Mutating a minibinder against a Flavobacteriaceae DnaA domain protein

The target was the chromosomal replication initiator DnaA C-terminal domain-containing protein from Flavobacteriaceae.

Target sequence: MEETSTIHGKTMRSDYEDLQYHIDMVVGKIGLQKTVVLLRSFVEKAQFEPLKNNAPLLLTFLTSEAIALFDLKEEDFYTNTTTEYREARMACYHLYHKYTSYSYAKVAQVFGTGKRNIIYYKQKVDERLTIPHYYKPFIQLYDQLEERSIQFISKL

Starting binder sequence: SKEFQVKILLMQMDHDLGKSSREIESRAADSGGKMSEEETEREKTDAAEEIISEYLAKIPAVLQ

Predicted structure:
């Protein structure tokens, strides 16, 4: 069992750090006692099937759905440099990293690009999420892609 | 597994919380100042409480 930490690193976030952030919000809303009871039950009884055993299926699903949602041509997905294609790819990078918890280097290897590129687009998506008013069409598509991904993961 | 389903519920909750917060922020920005910073924060808090309560209420049933 991992120890709980109240310190957040500025440059490195994982799915567990994001979960900790939202659990802290839950504690503020319903109190520590109720939160601890629910989390203890989860930890004591949780039996994860590794999502990472199905990471290649998630990759295929994410790219296929992004192509459909952003209305793109599959054959151009990795080579087209226009805005729509870059936005679809960065949404895929962001969600694949979020749900696999792979390092940036591993995500870069999976997508056939550089680690620096993955970090750049991760930060770009994070910035858009803080100013959603300016990026409404992208945010709508990103949210839809995330929802579909969660539904896909739920069926693994 | 029931534990995996709890993880899925928590992922869905995180998704809904983020989406709700961003929708409220976008509405506040579109309001031209009609939504005060205080009103915006109150609306975000109220929506978050509702979402959290709905999802956490489902966890005991999944574990049973």

All structures and effects on binding described here were predicted by computation, and none was measured in an experiment.

The first candidate, Q12L+R22F+L63Q, came out far behind the starting sequence in the prediction. It could not be placed reliably on the target. In the parent, binder Gln12 lay against target Ile150, while binder Arg22 rested on Leu129 and Pro132 and formed a salt bridge with Asp143. Phenylalanine cannot form that bridge, a plausible cause, although the other mutations may have contributed.

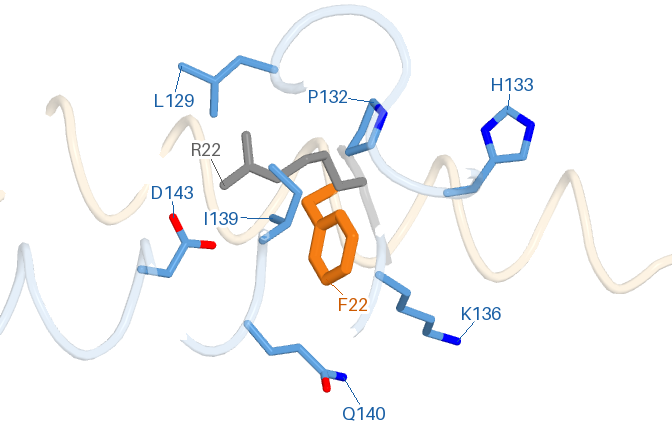
R22F near target Leu129, Pro132 and Asp143, with the old side chain in gray, the new one in orange and target residues in blue. Dashes in these pictures mark polar contacts in a single prediction; only those that persist from model to model count as bonds in the text.

With M11F+Q12M+L17Q, predicted affinity was essentially unchanged. The binder's Phe11 kept methionine's contacts with target Tyr99 and Ile150, and exchanged Ile153 for Val43 and Leu51. Binder Met12 only grazed Ile150, as Gln17 did target Arg40. The hydrophobic patch around position 11 apparently had room for a ring, but the starting sequence remained the parent.

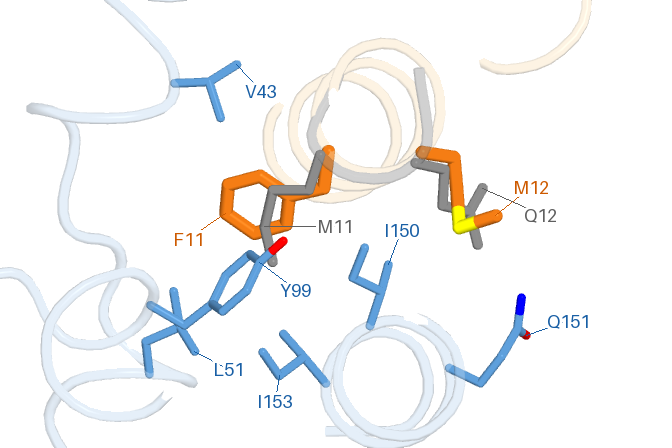
M11F and Q12M beside target Val43, Leu51, Tyr99, Ile150 and Ile153.

F4H+A29L+I52L was predicted to diminish binding. Phe4, in the binder's first helix, had leaned on target Ile153, whereas the smaller, more polar histidine only skimmed it and its neighbors. Binder Leu29 met target His133 just as alanine had, and Leu52 made only glancing contacts. I would suspect position 4, though this candidate did not isolate it.

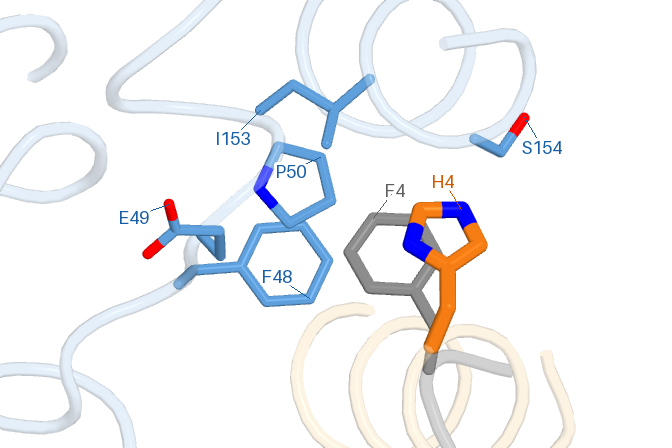
F4H with target Phe48, Pro50, Ile153 and Ser154.

For E3W+E25N+E49W, predicted affinity was lower. Both tryptophans found the target where the glutamates had made no steady contact, Trp3 at Val37 and Ser41 and Trp49 at Met25, Val26 and Lys29. However, the binder shifted, and its Asn25 retained little of Glu25's contact with target Pro132. The added bulk may have favored a poorer placement.

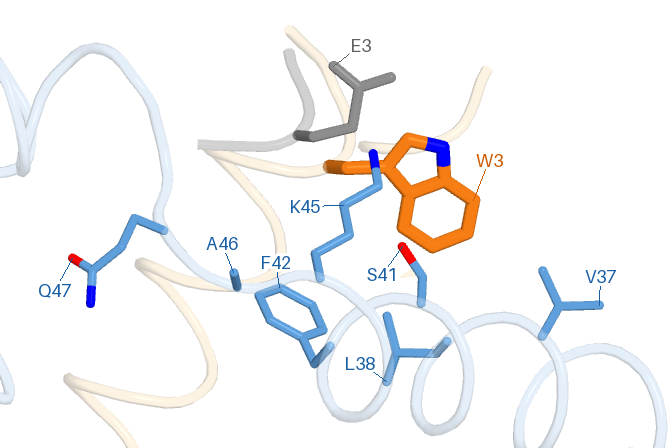
E3W beside target Val37 and Ser41.

M11L+D14E+H15F came out about level with the parent sequence in the prediction. In a shifted pose, binder Leu11 still touched target Tyr99 and Ile150, and the longer Glu14 added a salt bridge with Arg40 to the existing one with Lys98. Binder Phe15 covered the same Asp143, Glu146, Glu147 and Ile150 as histidine but could not hydrogen-bond to Glu146. Gains and losses may have canceled, and the candidate was not kept.

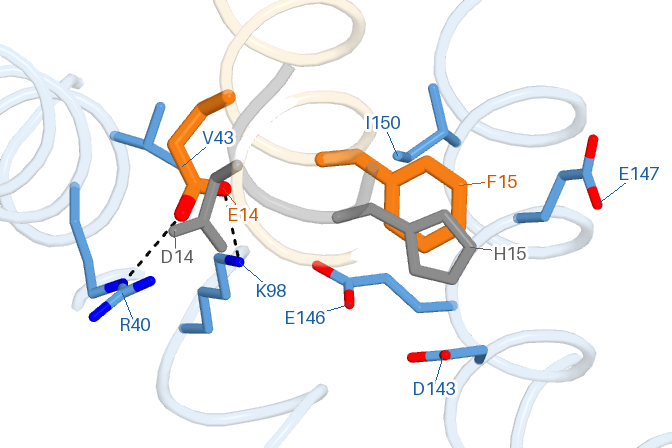
H15F and D14E among target Arg40, Lys98, Asp143, Glu146, Glu147 and Ile150.

F4I, made alone, was expected to reduce affinity. The isoleucine settled against target Phe48 and Pro50 instead of Ile153, and binder Ile8 lost Ile153 too. A new hydrogen bond from binder Lys7 to the backbone of target Gln47 did not make up the difference. Hydrophobicity alone thus seemed insufficient at position 4.

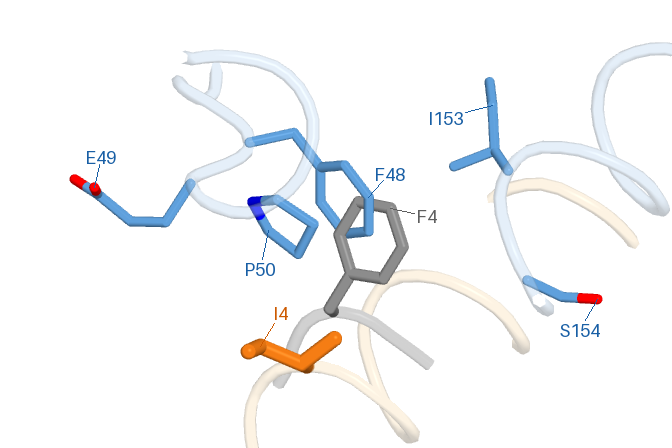
F4I with target Phe48, Pro50 and Ile153.

F4L likewise came out behind in the prediction. Leucine touched only target Pro50, and the binder moved so that its Lys2 and Val6 met target Tyr16. Again binder positions 4 and 8 both let go of Ile153, suggesting that the broad, flat ring of phenylalanine held this end of the helix in place better than a branched chain could.

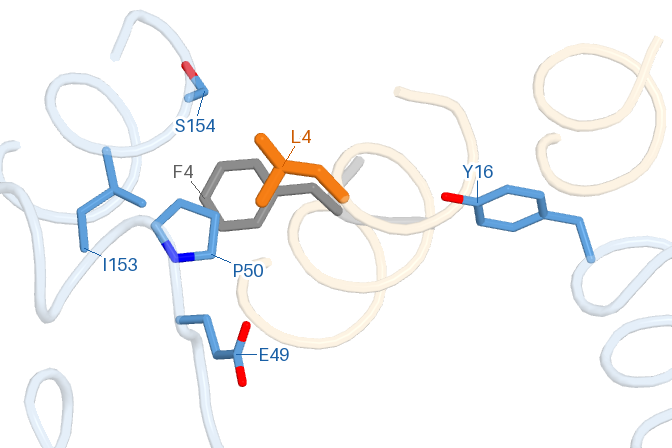
F4L with target Tyr16, Pro50 and Ile153.

P60A was predicted to boost binding, and it became the parent sequence. Neither proline nor alanine at this position in the binder's second helix made steady contact with the target, so direct contacts did not explain the gain. Proline lacks the amide hydrogen needed for helical hydrogen bonding, and alanine may simply have allowed a better-formed helix.

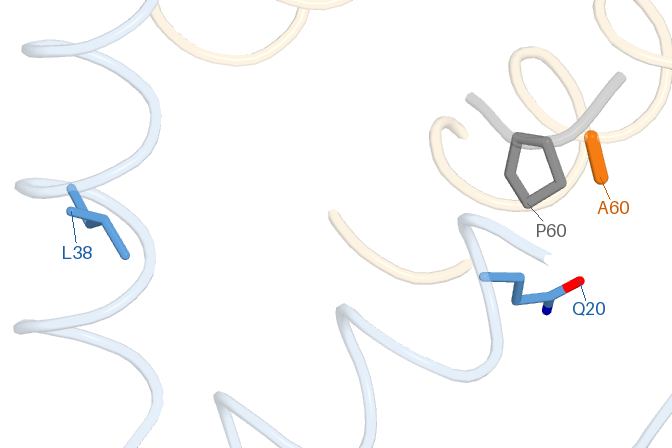
P60A with target Gln20 and Leu38.

On this new parent, F4M+K7W+L63W gave a lower predicted affinity. In the parent's model, binder Phe4 touched target Phe48, Pro50, Ile153 and Ser154, but methionine kept only Phe48. Binder Trp7 lay against Lys45, Phe48 and Leu51, giving up lysine's hydrogen bonds to the backbone of Ala46 and Gln47, and Trp63 reached target Val37. The pose moved, and binder Asp14 lost a salt bridge it had made with Arg40 in that parent. Binder Ile8 again left Ile153, echoing the single substitutions of Phe4.

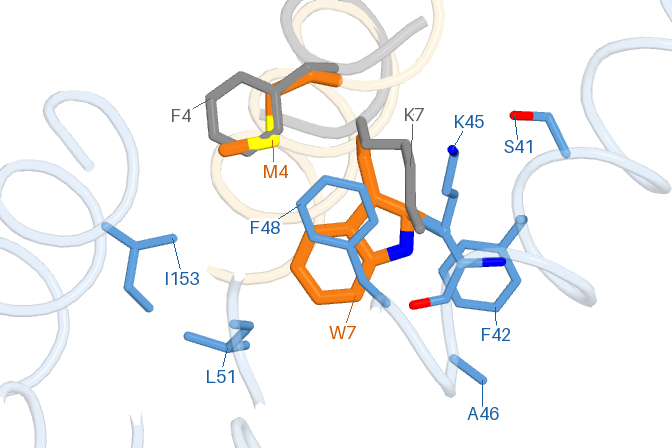
K7W and F4M near target Lys45, Ala46, Phe48, Leu51 and Ile153.

K7E+I8V+S26V came out ahead in the prediction and was carried forward along with Ala60. Binder Glu7 gave up the backbone hydrogen bonds and lay against target Phe48 and Lys45, where a negative charge might be more welcome than a positive one. The smaller Val8 kept Ser154 but not Ile153, which binder Phe4 still held. Binder Ser26 had only brushed target Pro132, His133 and Lys136, whereas valine sat firmly against them. That added nonpolar contact was an appealing explanation, but the three mutations were not tested separately.

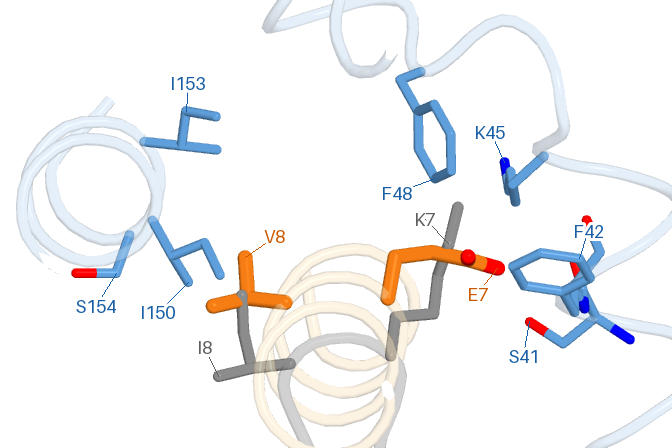
K7E and I8V with target Lys45, Phe48, Ile153 and Ser154.

E3M+E37D+S53A made no real difference to predicted binding and was set aside. Binder Met3 picked up target Lys45 and Ala53 picked up Lys29, where the old residues had no steady partners, while position 37 stayed out of contact. These peripheral additions apparently counted for little.

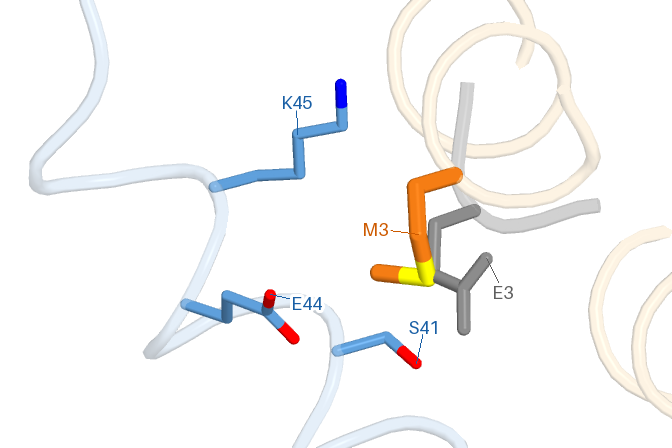
E3M near target Ser41, Glu44 and Lys45.

For F4E+R22E+A60G, predicted affinity was much lower. No dependable binding pose emerged, so the explanation had to rest on the parent's contacts. One glutamate replaced the ring that lay on target Pro50 and Ile153, and the other put a negative charge where binder Arg22 had paired with target Asp143. Glycine, a poor helix former, may also have undone the benefit of Ala60. Any or all of these could have been responsible.

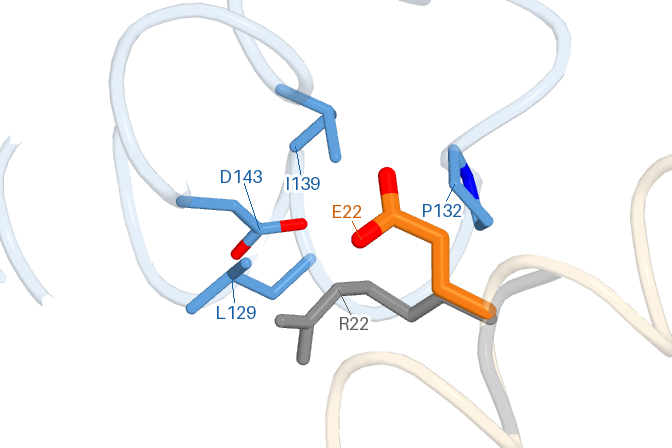
R22E, with the variant laid onto the parent's pose, near target Leu129, Pro132, Ile139 and Asp143.

D14N left predicted affinity about where it was, and the parent sequence stayed. Binder Asp14 had formed a salt bridge with target Lys98 while sitting close to the like charge of Glu146. In a shifted pose, the neutral asparagine had neither interaction, instead touching Val43 and hydrogen-bonding to the backbone of Glu44. The bridge therefore looked dispensable, perhaps because repulsion had offset it or the new contacts replaced it.

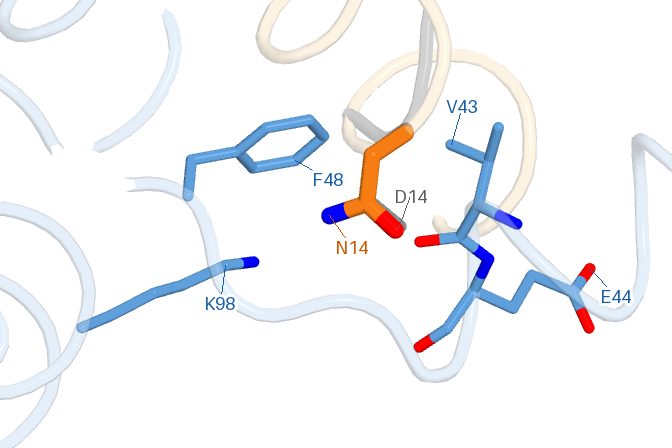
D14N, with the old binder laid onto the new pose, near target Val43, Glu44 and Lys98.

E7M was also neutral in the prediction and was not adopted. Methionine kept target Phe48 and traded Lys45 for Phe42 and Ala46, while binder Met11 gained Val43. Since an uncharged side chain served as well, the charge of Glu7 seemed unnecessary for retaining the earlier gain.

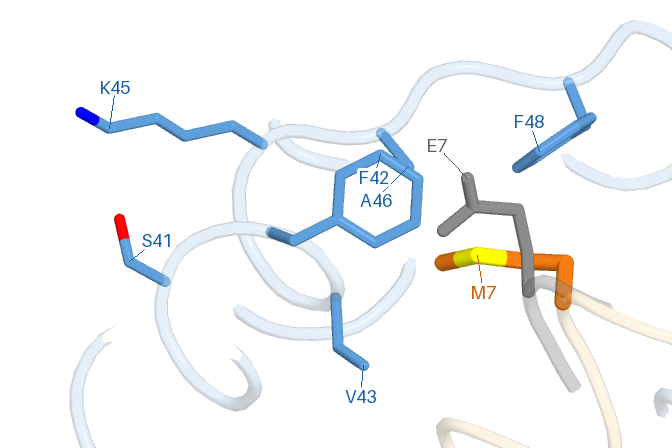
E7M among target Phe42, Lys45, Ala46 and Phe48.

R22M+E37S+L56V was expected to reduce affinity sharply. Binder Met22 preserved the contacts with target Leu129 and Pro132 and added Ile139, but the salt bridge to Asp143 was gone, as was the hydrogen bond from binder His15 to Glu147. Binder Ser37 made no steady contact, and position 56 moved from the fringe of target Ile30 and Leu38 to Leu19 and Gln20. With the nonpolar contacts at position 22 intact, the missing charge was the leading suspect, though the accompanying mutations left that unproven.

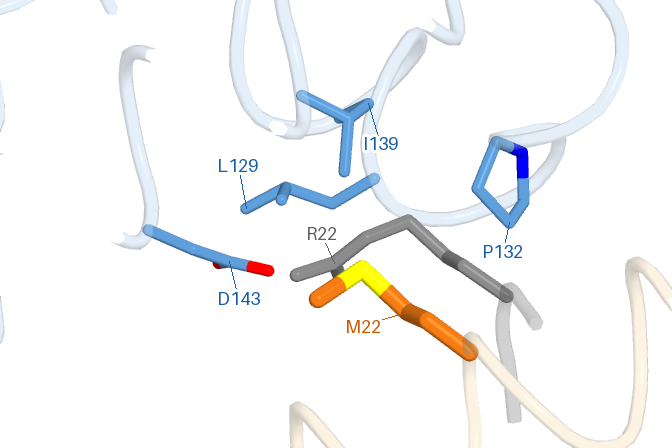
R22M with target Leu129, Pro132, Ile139 and Asp143.

With E7G+E49K+I59F, the prediction showed no appreciable change, so the parent sequence stood. Glycine lost target Lys45 and retained only a trace of contact with Phe48. Binder position 49 remained away from the target, and Phe59 found target Leu19. Unless that new contact hid a loss, the side chain at position 7 contributed little.

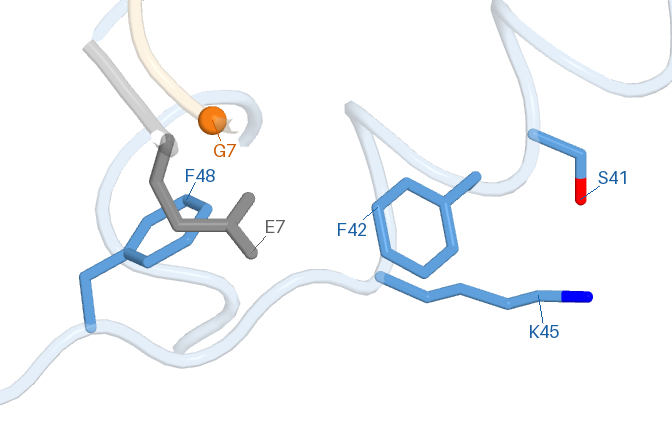
E7G near target Lys45 and Phe48.

The best design overall carried K7E+I8V+S26V+P60A. It came out far ahead of the starting sequence in the prediction, with a confidently modeled interface.

Its sequence was: SKEFQVEVLLMQMDHDLGKSSREIEVRAADSGGKMSEEETEREKTDAAEEIISEYLAKIAAVLQ

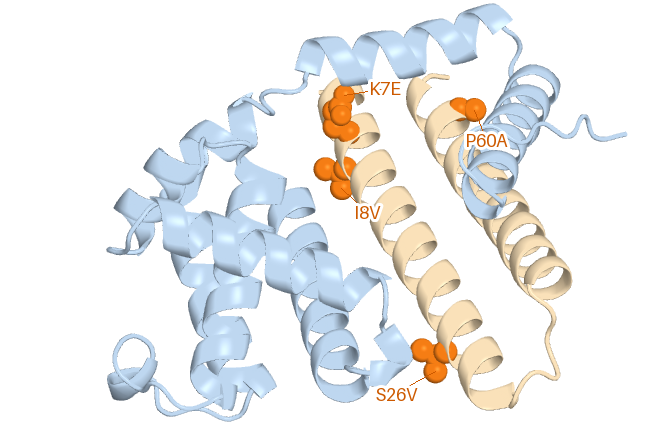
The whole final complex, with the target in pale blue, the binder in pale orange and the side chains that differ from the start as orange spheres.

Taken together, the predictions favored a binder whose first helix carried the interface, with hydrophobic contacts near its start and charge pairing farther along. The clearest preference was for phenylalanine at binder position 4, against target Pro50 and Ile153, where even isoleucine and leucine lowered predicted affinity. Arginine was favored at position 22, probably because it could both lie along Leu129 and Pro132 and pair with Asp143. Every candidate lacking it fell far behind, although each carried other mutations.

Between these, the models placed a hydrophobic side chain at binder position 11 against target Tyr99 and Ile150, and a ring at position 15 over Ile150 and the neighboring acidic residues. Methionine and histidine were retained there, with alternatives tolerated in combination. The best design also had valines at positions 8 and 26, the latter against target Pro132, His133 and Lys136, and Asp30 paired with Lys136, though none of these was tested alone. Binder positions 7 and 14 were permissive, and the second helix did better with alanine than proline at position 60. The predictions argued against giving up Phe4 or Arg22, and offered no support for adding tryptophans at the margins merely to touch more of the target.